Student: The target is an (S)-ureidoglycine aminohydrolase cupin domain-containing protein from Actinomycetes, possibly a single domain of it: MSTESAVPRVLSPDVRSHPLESDELDPSDVVAGAPATASAGLAELGGIEVGIWEITEGTVRDTEADEIFVVLSGSGTVTFEDGAVLELGPGIAVRLRAGERTVWEIRDRLRKIYVV

The starting binder is this nanobody: QVQLQESGGGLVQPGSSLRLSCAASGFSSGHAFMHWVRQAPGKGPEWVSIISHGGFVTNYATSVKGRFSISRDNPSKTLYLQMNSLRPEDSAVYYCARSHSRGYSENGDDIDFDYRGQGTQVTVSS

A model of the two together, with the target as the first chain:
Amino acid sequence: MSTESAVPRVLSPDVRSHPLESDELDPSDVVAGAPATASAGLAELGGIEVGIWEITEGTVRDTEADEIFVVLSGSGTVTFEDGAVLELGPGIAVRLRAGERTVWEIRDRLRKIYVV
Amino acid sequence: QVQLQESGGGLVQPGSSLRLSCAASGFSSGHAFMHWVRQAPGKGPEWVSIISHGGFVTNYATSVKGRFSISRDNPSKTLYLQMNSLRPEDSAVYYCARSHSRGYSENGDDIDFDYRGQGTQVTVSS
């Protein structure tokens, strides 16, 4: 347990506009456009991290972690190796499994809550 | 391509402290866990510690709990291991590593790392 700060009841006054830290993408994972990603952790609960992730318009390859996410805003698709294509938009909840290779095509800047 | 470079090892006396660093480049957009793993001569790899992408979840092997502290600084893309109260049995090559899964084993079993650095030597002489 960390003693550096108390864990507040309100983790973010508005997750939709919560400030994020930019991530650096490996250029070899960019398929199209100039997408950029950013993220911020919010809390730990029972060994699980809850946070926010965002990606701007473009297409990227990724290898997934064991994760559940809920989309807050934006749109696009995620395509899996087995050919499944999921349409992403506000309110969808998705389970990703570690090691899944995916392609994310982002039409409108997408923000999600992640649980890992 | 992800590249990991460890540094900060050395030869120290028992009871000393060391801070290891792992510089990372070429991260993908996915969430990944970072680990420290160590390997002594003639032994298999031993998992040491894990930290989540956001830094909110950490865990340690029982042999180092209370003495070692893992941290990361995402803007500088650097992972750290602060090692206090070092013992001769901590002598090993220390590697940082990345995984896509929380499925690490505290006993160094089947951890699915996709990248590992070259390692940095820590020697604690009695």

Tutor: All structures and outcomes here come from computation, not from experiment.

Student: What does S to N at binder position 52 do?

Tutor: Predicted affinity falls sharply. In CDR2, S52 rests against the target's E49 and hydrogen-bonds to it. The variant has no reliable pose, so we can only infer that the longer amide fits poorly there.

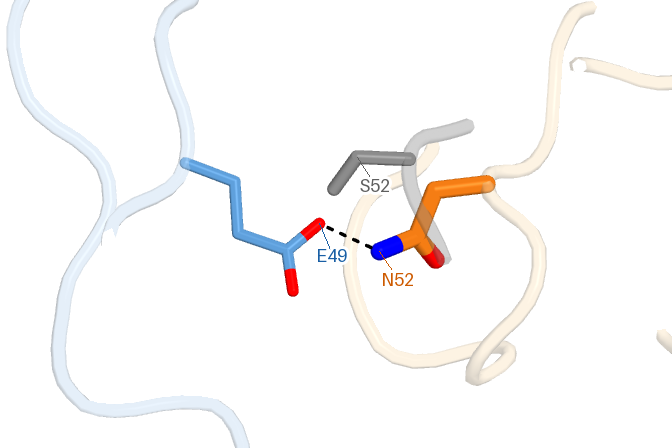
S to N at position 52 beside target E49, with the old side chain gray, the new one orange and target residues blue. In every panel, a dashed line is a polar contact in that particular model; the discussion ignores those that don't recur across predictions.

Student: And V to N at position 57?

Tutor: It ranks far worse than the baseline. V57, also in CDR2, nestles against target E44, G47, I48 and E49. With asparagine the binder cannot be placed confidently, which suggests this spot prefers a nonpolar group despite the nearby acids.

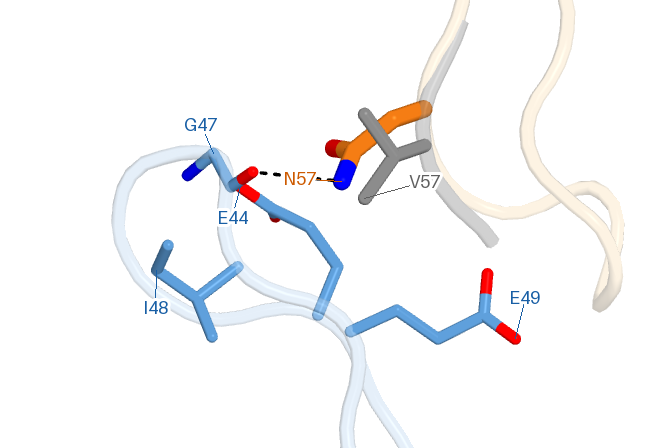
V to N at position 57, with target E44, G47, I48 and E49.

Student: What about H to F at position 31 with S to G at position 52?

Tutor: That variant scores below the baseline. It gives up the CDR1 histidine, which touches target W53 and Y114 and hydrogen-bonds to E67, and the serine hydroxyl beside target E49. Its pose is uncertain, and either edit could be responsible.

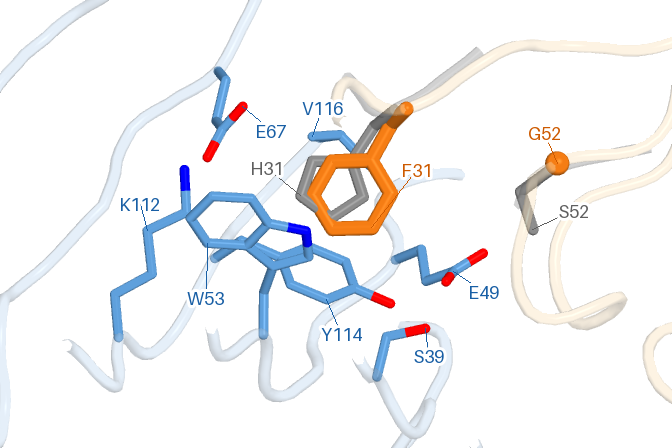
H to F at position 31 and S to G at position 52, with target E49, W53, E67 and Y114.

Student: S to V at position 29, plus R to F at position 102?

Tutor: The ranking hardly moves, so the baseline stays. S29 only grazes target D62, whereas V29 makes a backbone hydrogen bond to target D23. The binder shifts, and its G26, S28 and G30 gain bonds to target D23 or E24. In CDR3, however, R102's bond to the target's G47 backbone disappears, and F102 finds no lasting partner. Gains and losses may cancel.

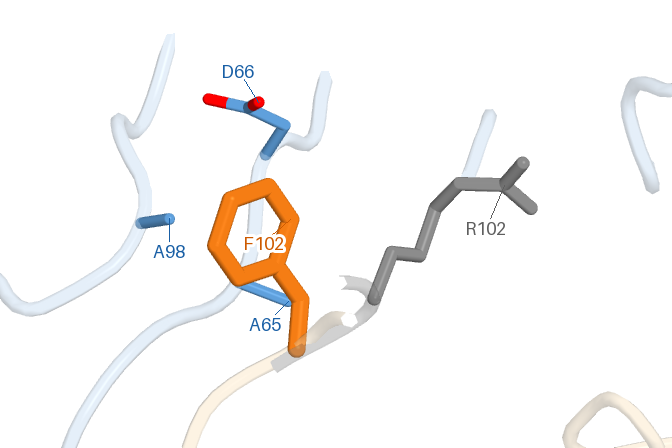
R to F at position 102, with the old binder overlaid on the new pose, near target A65, D66 and A98.

Student: How does F to M at position 33 fare?

Tutor: It is less likely to bind, by the model. Either side chain at this CDR1 position contacts target V116, and elsewhere contacts are both gained and lost. Perhaps a rigid ring covers valine better than flexible methionine does.

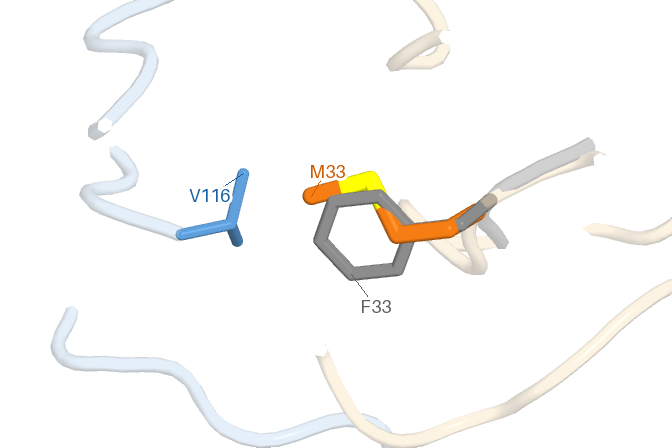
F to M at position 33, with target V116.

Student: And H to L at position 31?

Tutor: Predicted affinity rises, and this becomes the baseline. Histidine lies against target W53 and Y114 and hydrogen-bonds to E67; leucine drops that bond and sits against target E67, Y114 and V116. The binder's F56 also reaches target E44. Nonpolar fit seems to matter more on this patch than the hydrogen bond.

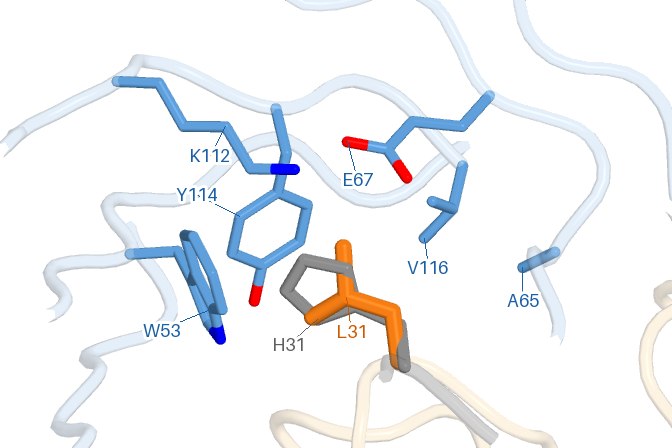
H to L at position 31, with target W53, E67, Y114 and V116.

Student: What about G to E at position 55 with H to Y at position 100?

Tutor: The variant scores about level with the baseline and is not kept. Position 55 retains its bond to target E49, which uses the binder's backbone. In CDR3, tyrosine loses histidine's hydrogen bond to the target's T63 backbone but adds contact with A65, possibly an even trade.

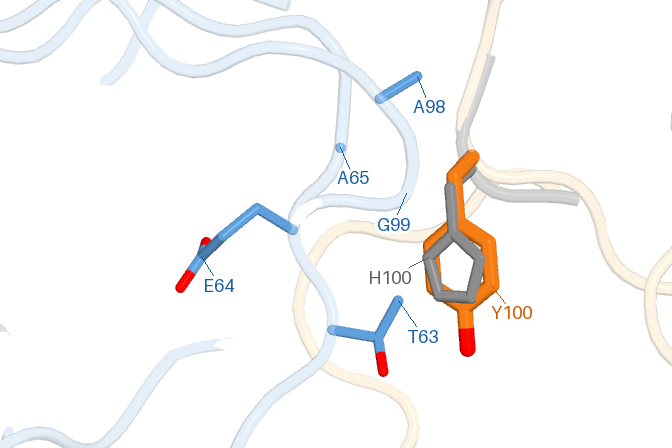
H to Y at position 100, with target T63, E64, A65 and A98.

Student: F to Y at position 56?

Tutor: It ranks worse. Both CDR2 rings lie along target G41 to E44 and E49, with the same backbone bond to E49. The contacts don't explain the drop.

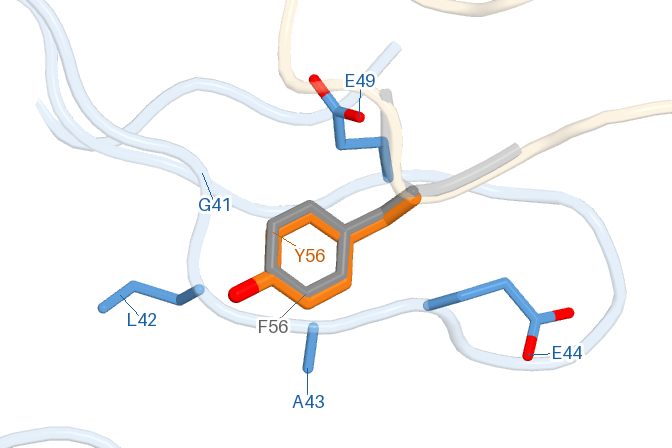
F to Y at position 56, with target G41 to E44 and E49.

Student: What happens with H to F at position 100?

Tutor: Predicted affinity is essentially unchanged, and the baseline stands. Like tyrosine, phenylalanine exchanges the bond to target T63 for contact with A65, keeping the backbone bond to target D66. Histidine's side-chain bond looks dispensable.

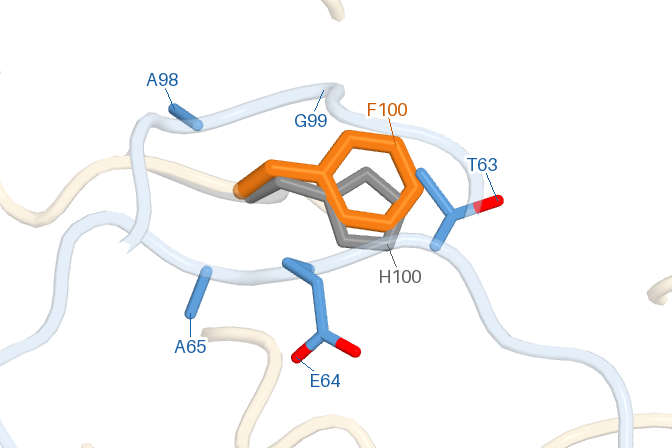
H to F at position 100, with target T63, E64, A65 and A98.

Student: And L to Y at position 31 with V to L at position 57?

Tutor: This scores far below the baseline. No trustworthy pose emerges. Larger side chains may crowd L31's place by target Y114 and V116, or V57's by target G47 and I48, but the effects cannot be separated.

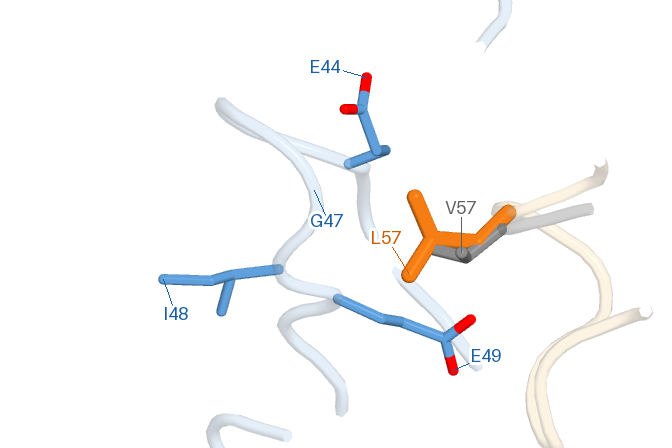
V to L at position 57, with target E44, G47, I48 and E49.

Student: S to N at position 28, together with H to N at position 53?

Tutor: By the model, it is much less likely to bind. In the baseline, CDR1's S28 touches target L25 and hydrogen-bonds to D29 and the D26 backbone; N28 merely brushes that region. In CDR2, N53 preserves histidine's bond to target S39. That points toward position 28, though neither edit is tested alone.

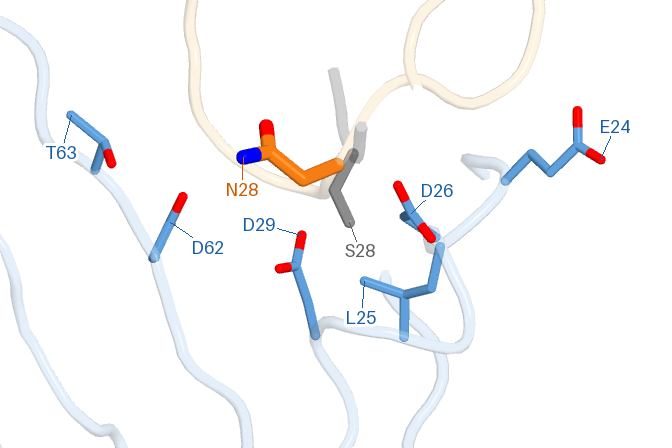
S to N at position 28, with target E24, L25, D26 and D29.

Student: How about G to S at position 30 with H to L at position 100?

Tutor: It ranks better, and both edits enter the baseline. G30 has no stable partner, while S30 bonds through its backbone to target D62, which the binder's S29 now also hydrogen-bonds. L100 loses the bond to target T63, keeps the one to D66 and rests on A65 and A98. Leucine plausibly suits those alanines, but either edit could supply the gain.

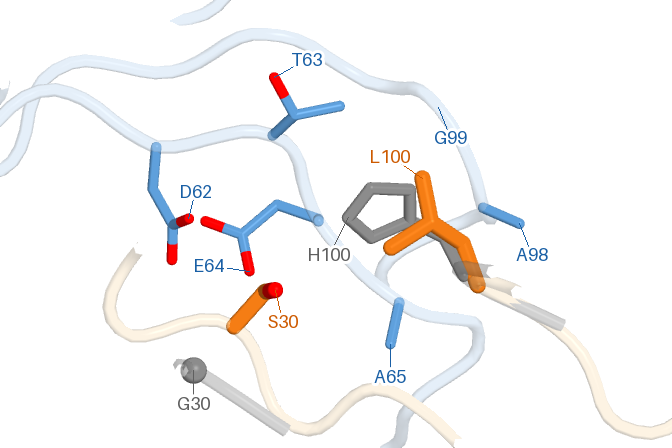
G to S at position 30 and H to L at position 100, with target D62, T63, A65 and A98.

Student: S to N at position 29, plus F to W at position 56?

Tutor: It ranks about the same, so neither is carried forward. Position 29 swaps its bond to target D62 for contact with target W53. W56 adds a hydrogen bond to the target's G41 backbone but loses touch with E44.

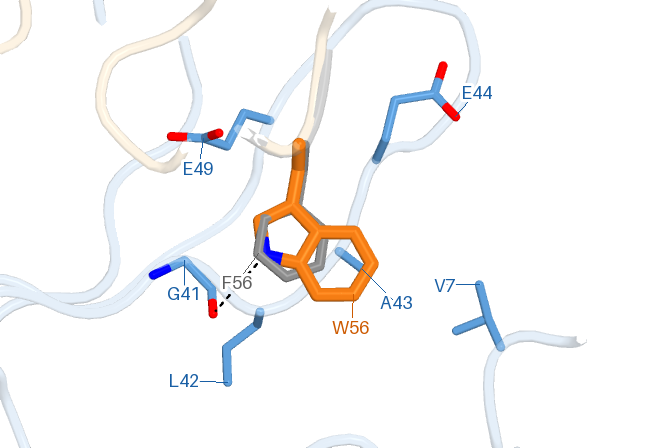
F to W at position 56, with target G41 to E44 and E49.

Student: What does G to F at position 26 do?

Tutor: It scores above the baseline and replaces it. This CDR1 glycine scarcely reaches target D26, whereas phenylalanine spreads across target E24, L25, D26 and P27. The added surface apparently outweighs a lost backbone bond between binder F27 and target D26.

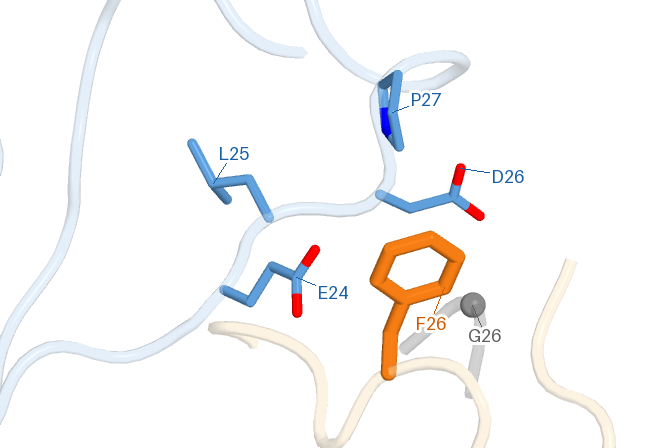
G to F at position 26, with target E24 to P27.

Student: And L to V at position 100?

Tutor: Predicted affinity falls. In this baseline, leucine contacts target E64, A65 and A98 and shares a backbone bond with D66. Valine touches target T63, E64 and A65 but loses A98 and that bond, perhaps because it is shorter and branches closer to the backbone.

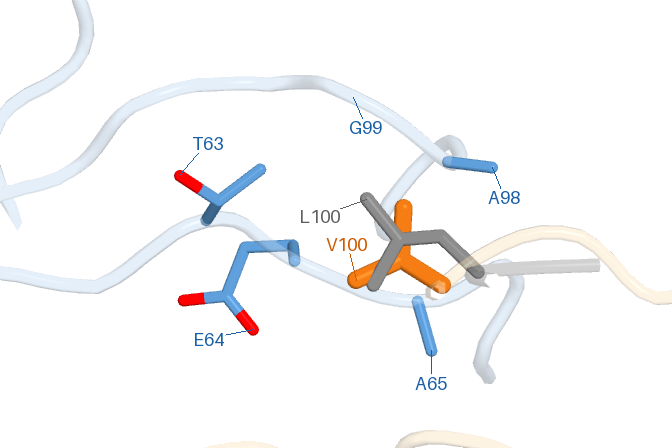
L to V at position 100, with target T63, E64, A65 and A98.

Student: Which design is best overall?

Tutor: The one carrying F26, S30, L31 and L100, which has a confidently predicted interface and ranks far better than the start: QVQLQESGGGLVQPGSSLRLSCAASFFSSSLAFMHWVRQAPGKGPEWVSIISHGGFVTNYATSVKGRFSISRDNPSKTLYLQMNSLRPEDSAVYYCARSLSRGYSENGDDIDFDYRGQGTQVTVSS

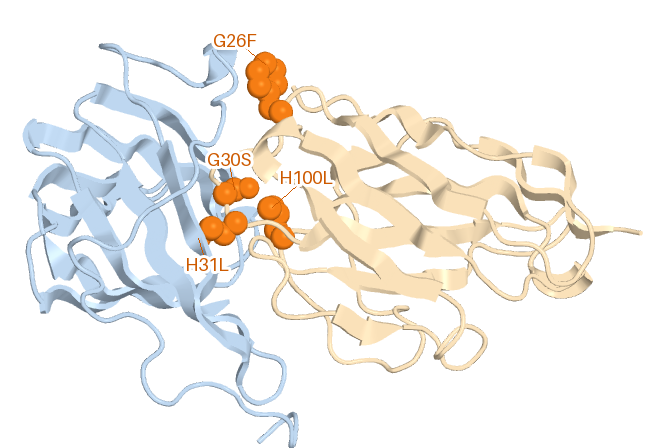
The final complex, with the target pale blue, the binder pale orange and the changed side chains as orange spheres.

Student: So what does this target want from a binder?

Tutor: Although the site is rich in acids, the predictions favor well-fitted nonpolar side chains: phenylalanine at binder position 26 over target E24 to P27, leucine at 31 by target Y114 and V116, and phenylalanine at 33 on V116. At 100 they favor leucine, tested alongside S30, reaching target A98 and keeping the backbone bond to D66; aromatic rings are tolerated there.

They also favor preserving CDR2's hold on target E49, with small, polar S52, backbone bonds from positions 54 to 56, and nonpolar F56 and V57. They disfavor asparagine at 52 or 57, methionine at 33, tyrosine at 56 and valine at 100. Paired edits suggest, less firmly, keeping S28 and avoiding extra bulk at 31 and 57.